Researcher: The target is a protein annotated as a cytotoxin, from Thermodesulfobacteriota, possibly just one domain of it. The binder is a nanobody.

Target: MDSKRTKAFKSLFNNLPDNIKESARKQYKVFLENQSHPSLRRKQVGSTRNNRFKVYEVTICMGYRATYFRDEDVYVWFWIGTHDSFDKRY

Starting nanobody: QVQLVESGGGLVQAGGSLRLSCAASGRTSSLDTMGWFRQAPGKERESVAAIIWDIDTAHYADSVKGRFTISRDNSKNTVYLQMNSLKPEDTAVYYCAAASDFGDWYLGGPAYWGQGTQVTVSS

Structure prediction before any mutation:
Amino acid sequence: MDSKRTKAFKSLFNNLPDNIKESARKQYKVFLENQSHPSLRRKQVGSTRNNRFKVYEVTICMGYRATYFRDEDVYVWFWIGTHDSFDKRY
Amino acid sequence: QVQLVESGGGLVQAGGSLRLSCAASGRTSSLDTMGWFRQAPGKERESVAAIIWDIDTAHYADSVKGRFTISRDNSKNTVYLQMNSLKPEDTAVYYCAAASDFGDWYLGGPAYWGQGTQVTVSS
């Protein structure tokens, strides 16, 4: 697994409350062990055009999500924040 | 704010090669992702290849993996698409595209587009 974080993701993460950062770290450990773990509530996001649905979100905790692009074994984390703020951005 | 100019398209026989170039100008320091989409007649525009600059990562559509290679020059103002082992199915208008945020590549759509360059692969 080759997992990378964009500059935007790092900035969003650094601005999270400390308890949310801790939840994100715990959920990332769960992700590393089992990407299909039920607590992640992983689902595909994005347009039906242009991207072939290689974009996924996972749940960090109530109200918070993280989003990644997947290509084979490469994972690019590009967004983290509230569900509402994601919808307003994209 | 950003202008993109493609070049390198043309007519080539199946099995041949072409190299596309895209030069970016204007306010380019904010760009994060640059690459290529294509649109064949009667089909939707699709992502072909992209580079994410801050993590130096390239990704490709499944249909072009192993045949196409995206690269960039040291200035980060020009990207290239080397297209090898071309097939008639690769016939399309190829658009250079750029985004300031990688998420836009797949979710909101890139903000910046070139005018397109035709690639035609004859059998």

What does the site look like?

Modeller: It spans target strands carrying Phe69 and Phe78, a loop from Val45 to Val55, and Phe86, Arg89 and Tyr90 at the chain's end. Numbering is sequential along each chain, with no antibody scheme. All structures and binding effects here are computed from modelled interfaces, not measured.

Researcher: Take F102M with G103L, in CDR3. Gain, loss or neutral for binding?

Modeller: A large predicted loss. The binder's Phe102 lies against the target's Phe69, Val76 and Phe78, while Gly103 grazes Phe78 and Tyr90. The mutant has no reliable placement. Losing the ring or crowding the glycine's space could each be responsible.

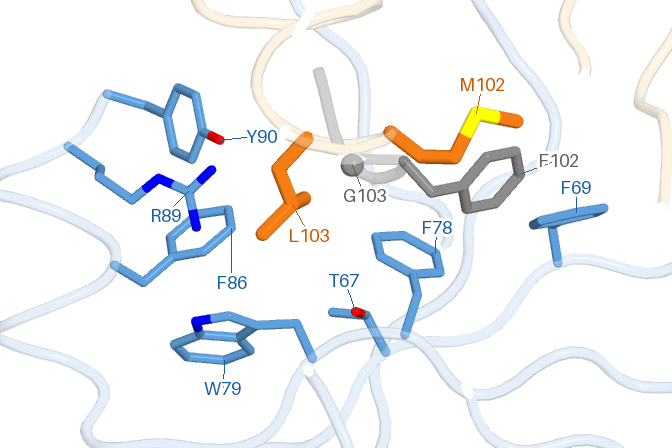
F102M and G103L near target Phe69, Phe78 and Tyr90, with old side chains gray, new ones orange and target residues blue. Throughout, dashed lines are the polar contacts of just the one model drawn; the text counts only contacts that most of the models share.

Researcher: Weaker or stronger with D101V?

Modeller: Weaker, by prediction. In CDR3, Asp101 forms a salt bridge with the target's Arg89 and a hydrogen bond with Tyr90. Valine only leans against Arg89, though the binder's Asp104 picks up a bond to Tyr90. A nonpolar side chain may suit this polar edge poorly.

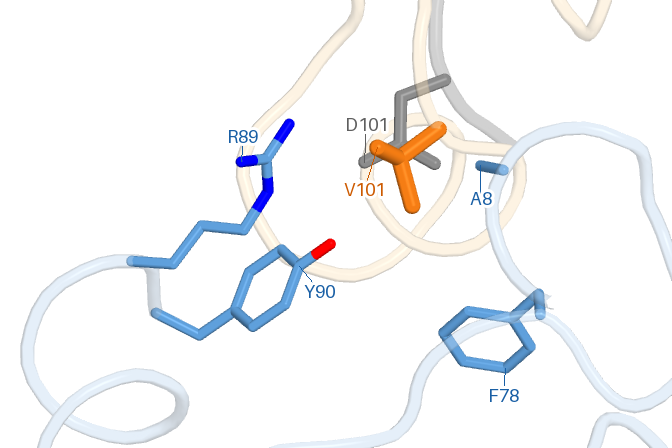
D101V with target Ala8, Arg89 and Tyr90.

Researcher: Would I regret ordering L107F with G108S?

Modeller: No, predicted binding improves, and this becomes the baseline. In CDR3, Phe107 keeps leucine's contacts with the target's Phe78, Phe86 and Tyr90, and trades Val55 for Val45. Gly108 only skimmed Tyr90, whereas Ser108's backbone hydrogen-bonds to Arg49. The pose shifts, bringing the binder's Ser47 and Ala50 against target Phe53. A ring plausibly suits that aromatic cluster, but neither swap is isolated.

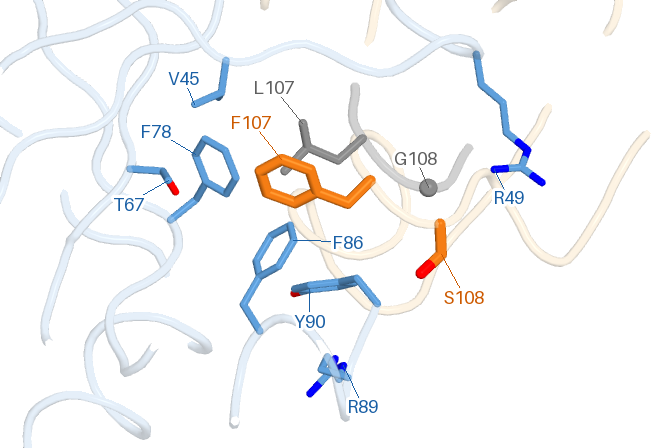
L107F and G108S with target Val45, Arg49, Phe78, Phe86 and Tyr90.

Researcher: How would you label I52V with A58T, in CDR2?

Modeller: A large predicted loss. Ile52 rests on the target's Thr6 and Phe69, and Ala58 brushes Phe69 and Asp71. Neither replacement holds a steady contact, and hydrogen bonds from binder Thr57 to target Lys4 and binder Tyr106 to target Phe53 disappear. Valine may be too short, though threonine could also be responsible.

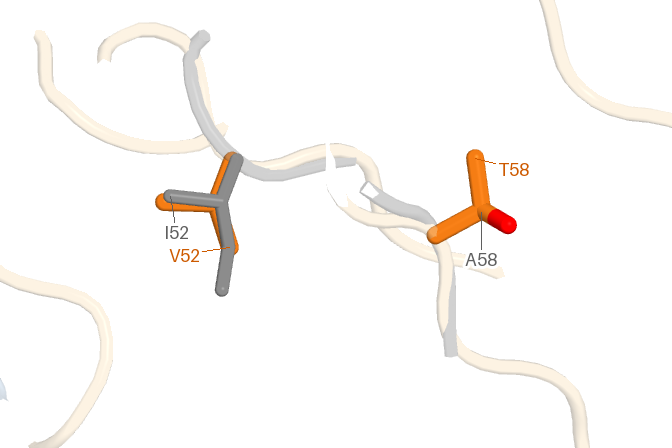
I52V and A58T, with the old binder laid onto the new pose and no target residue close enough to draw.

Researcher: Is the binder weaker or stronger with W105Y and S108W?

Modeller: Much weaker, the prediction says. CDR3's Trp105 touches the target's Phe53, and Ser108 has its backbone bond to Arg49. The mutant finds no dependable binding mode. Tryptophan may be too bulky at 108, or tyrosine a poor substitute at 105.

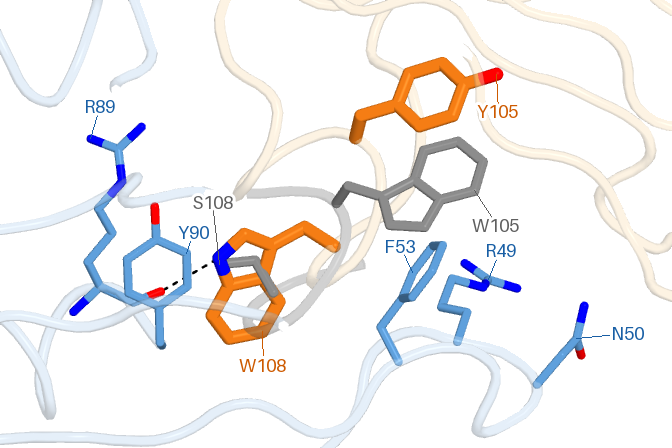
W105Y and S108W near target Arg49, Asn50 and Phe53.

Researcher: Is I52R with D101V an order I'd regret?

Modeller: Probably; predicted binding gets far worse. Ile52 meets the target's Thr6 and Phe69, and Asp101 meets Ala8 and Arg89, but the mutant cannot be placed with confidence. D101V already hurt the starting design, and arginine may add trouble by putting charge against a nonpolar ring.

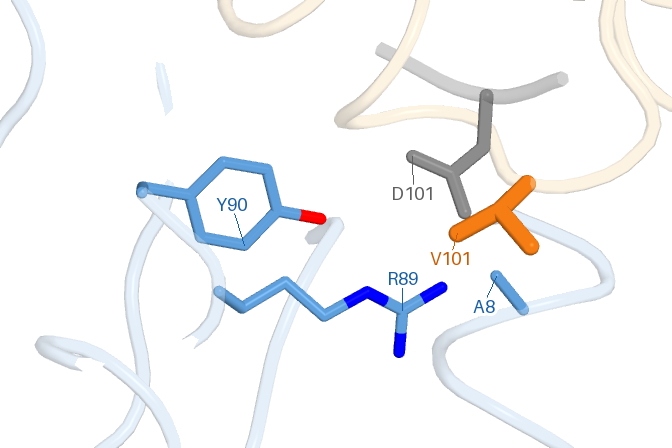
D101V near target Ala8, Arg89 and Tyr90.

Researcher: And A58T alone: gain, loss or neutral?

Modeller: A large predicted loss. Alanine and threonine both just graze the target's Phe69 and Asp71. Elsewhere, the framework's Glu46 loses its packing and salt bridge with target Arg52. The local contacts don't explain so large an effect.

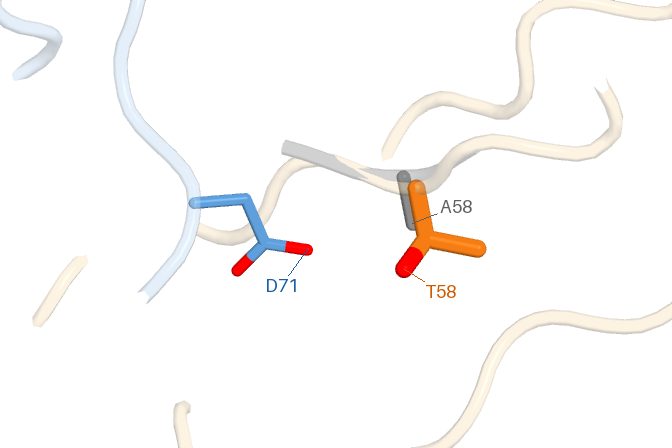
A58T beside target Asp71.

Researcher: Weaker or stronger with I52R and D101E?

Modeller: Predicted to be much weaker. Ile52's contacts with target Thr6 and Phe69, and Asp101's with Ala8 and Arg89, give way to an uncertain pose. Glutamate preserves the charge, so suspicion falls on the arginine shared with the earlier mutant, although it never appears alone.

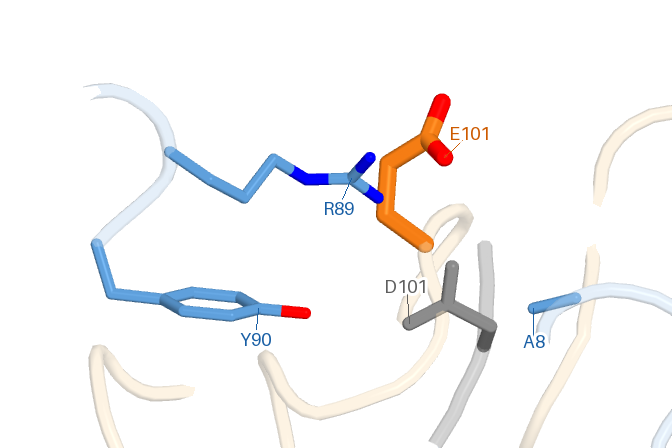
D101E laid onto the baseline's pose, near target Ala8, Arg89 and Tyr90.

Researcher: Would I regret I55E?

Modeller: Probably; binding is predicted to fall sharply. CDR2's Ile55 sits against the target's Lys4 and Val76. Glutamate touches Lys4 and Arg5 and forms a salt bridge with Lys10, but leaves Val76. The pose shifts, separating binder Glu46 from target Arg52 and binder Ser47 from target Phe53. The new charge pair apparently cannot repay those losses.

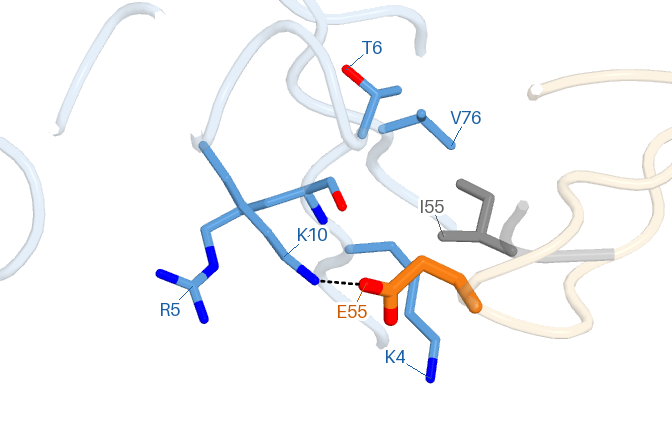
I55E with target Lys4, Arg5, Lys10 and Val76.

Researcher: What label does G103D with Y106S get?

Modeller: A large predicted loss. In CDR3, Tyr106 hydrogen-bonds to the backbone of target Val45 and Phe53 and nestles against the target's Ser47, Phe53 and Val55. Serine offers just a backbone bond to Asn51. Asp103 reaches Trp79 and pairs with Arg89, while the binder's Asp101 loses that partner. I suspect the missing tyrosine, but the swaps come together.

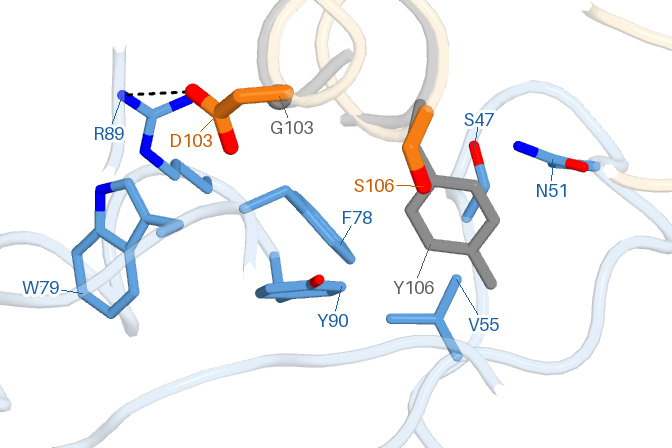
G103D and Y106S with target Ser47, Asn51, Val55, Trp79 and Arg89.

Researcher: F102L with G103F: weaker or stronger?

Modeller: Much weaker in the prediction. Phe102 now lies among the target's Phe53, Phe69 and Phe78, with Gly103 just reaching Phe78 and Tyr90. Moving the ring one position along leaves no trustworthy pose. Again, either lost aromatic packing or excess bulk at 103 would fit.

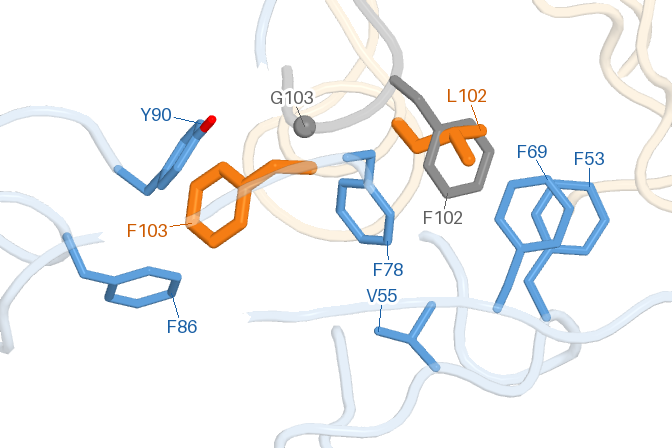
F102L and G103F laid onto the baseline's pose, near target Phe53, Phe69, Phe78 and Tyr90.

Researcher: Would I regret ordering D101T?

Modeller: Not really; predicted binding is about unchanged, and the baseline stays. Threonine keeps the contact with target Ala8 and gives up the salt bridge to Arg89, so that bridge looks dispensable here. Valine's earlier cost may reflect its lack of polarity, or the different starting pose.

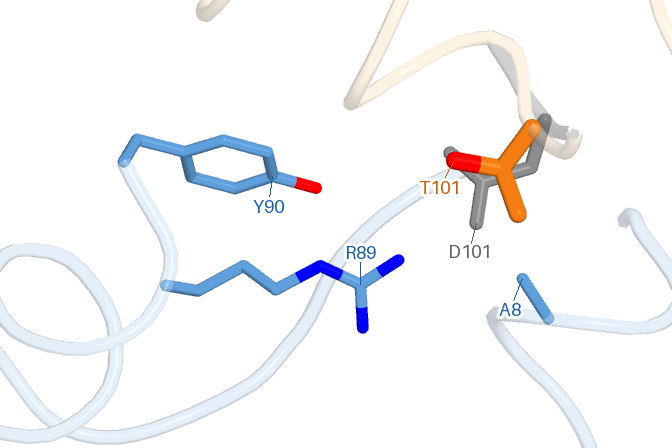
D101T with target Ala8, Arg89 and Tyr90.

Researcher: Gain, loss or neutral for F107E?

Modeller: A large predicted loss. Phe107 is surrounded by the target's Val45, Phe78, Phe86 and Tyr90, and with glutamate no convincing complex emerges. Burying a carboxylate there probably costs water contacts that this hydrophobic patch cannot replace.

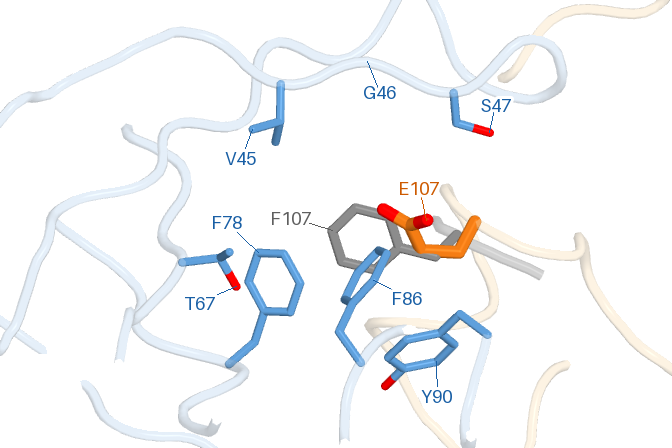
F107E laid onto the baseline's pose, near target Val45, Phe78, Phe86 and Tyr90.

Researcher: Does A50P make it weaker or stronger?

Modeller: Weaker, as modelled. CDR2's Ala50 touches the target's Phe53, while proline makes no lasting contact. Binder Ser47 also leaves Phe53, and Glu46 leaves target Arg52, despite new contacts elsewhere. Proline lacks a backbone NH and may distort this strand.

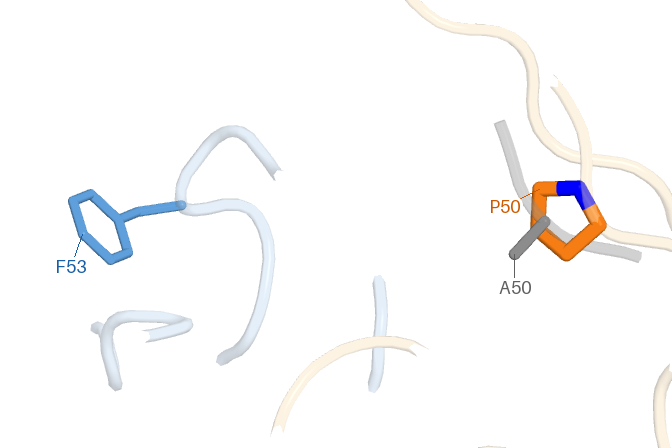
A50P beside target Phe53.

Researcher: And would I regret A50V?

Modeller: No, it is predicted to improve binding, and it joins the baseline. Valine touches the target's Phe53 just as alanine does. It suits a strand and offers more nonpolar surface, so I infer a snugger fit against the same ring.

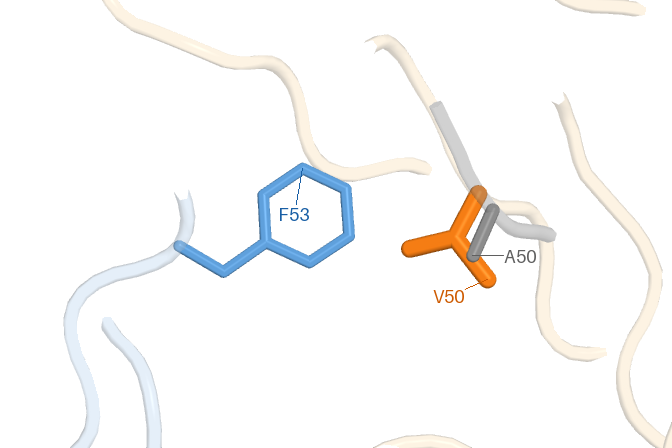
A50V beside target Phe53.

Researcher: How do you label W105R with Y106H?

Modeller: A large predicted loss. In this baseline, Trp105's backbone bonds to the target's Asn50, and Tyr106 engages the same loop from Val45 to Val55. The mutant's placement is unreliable. Histidine may lack the reach for tyrosine's hydrogen bonds, and arginine adds positive charge near an already basic surface. Either could matter.

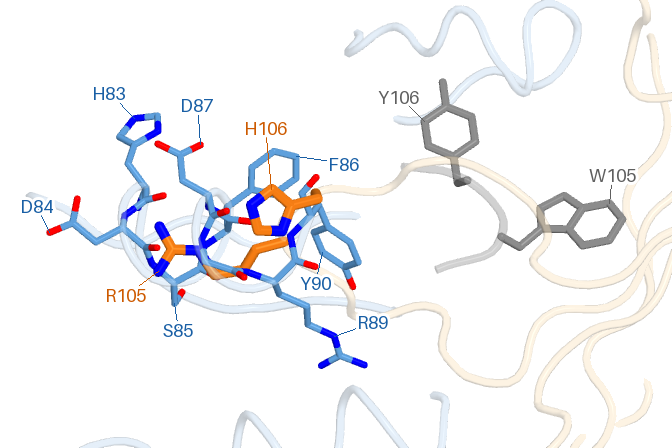
W105R and Y106H laid onto the baseline's pose, with target residues His83 to Tyr90.

Researcher: Weaker or stronger with D104P and F107M?

Modeller: Much weaker, by prediction. CDR3's Asp104 has a salt bridge with target Arg89, whereas proline rests against Tyr90. Met107 retains the target's Phe86 and Tyr90 but loses Val45 and Phe78. The lost charge pair, a constrained backbone and a less filled patch could all contribute.

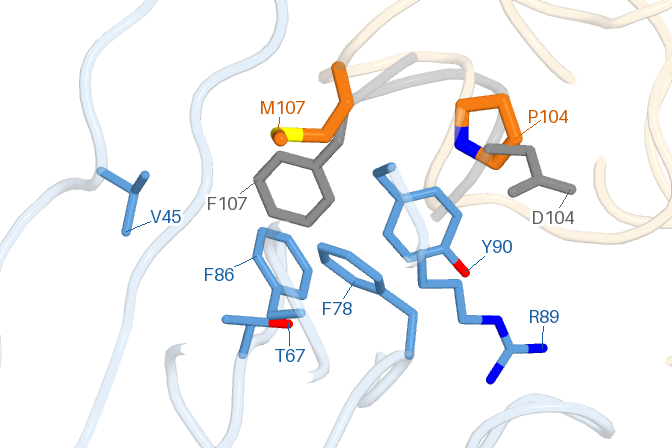
D104P and F107M with target Val45, Phe78, Phe86, Arg89 and Tyr90.

Researcher: Is A58T with G103A something I'd regret?

Modeller: No, predicted binding improves, and both swaps are kept. Gly103 hardly reaches the target's Phe78 and Tyr90, but alanine settles against Phe78 and Trp79. Position 58 still only skims Asp71. Binder Ile55 loses target Val76, and Asp101 loses its bridge to Arg89. Since A58T alone hurt an earlier baseline, a methyl filling a small gap at 103 is the likelier explanation, though G103A is never isolated.

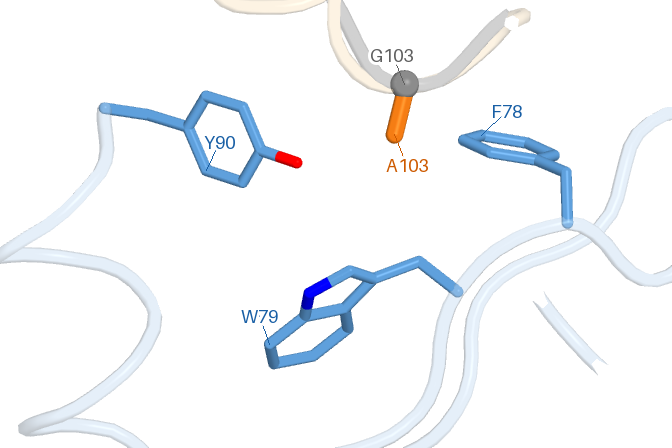
G103A with target Phe78, Trp79 and Tyr90.

Researcher: Which design comes out best overall?

Modeller: That one, carrying A50V, A58T, G103A, L107F and G108S. It is predicted to bind far better than the start, with a confidently modelled interface.

Final nanobody: QVQLVESGGGLVQAGGSLRLSCAASGRTSSLDTMGWFRQAPGKERESVAVIIWDIDTTHYADSVKGRFTISRDNSKNTVYLQMNSLKPEDTAVYYCAAASDFADWYFSGPAYWGQGTQVTVSS

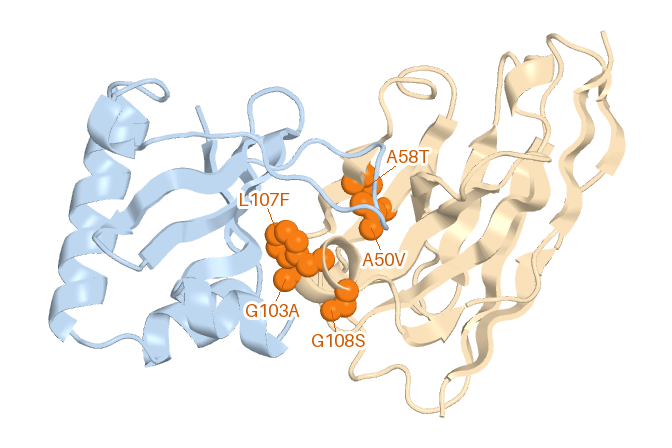
The final complex, with the target pale blue, the binder pale orange and side chains that differ from the start as orange spheres.

Researcher: So what does this target want from a binder?

Modeller: The predictions favor an aromatic CDR3: Phe102 against the target's Phe53, Phe69 and Phe78; Phe107 against Val45, Phe78, Phe86 and Tyr90; and Tyr106 hydrogen-bonded into the Val45 to Val55 loop, which Trp105 and Ser108 also hold. They favor modest nonpolar side chains nearby, with the binder's Val50 against target Phe53, Ala103 against Phe78 and Trp79, Ile52 against Thr6 and Phe69, and Ile55 against Lys4 and Thr6.

At the rim, the binder's Glu46 and Asp104 pair with target Arg52 and Arg89, while position 101 tolerates polar threonine. The predictions disfavor glutamate at 55 or 107, proline at 50, valine at 101 and Thr58 on its own. Arginine at 52, bulk at 103 or 108, and replacing Phe102, Trp105 or Tyr106 also look unfavorable, though that evidence comes only from paired swaps.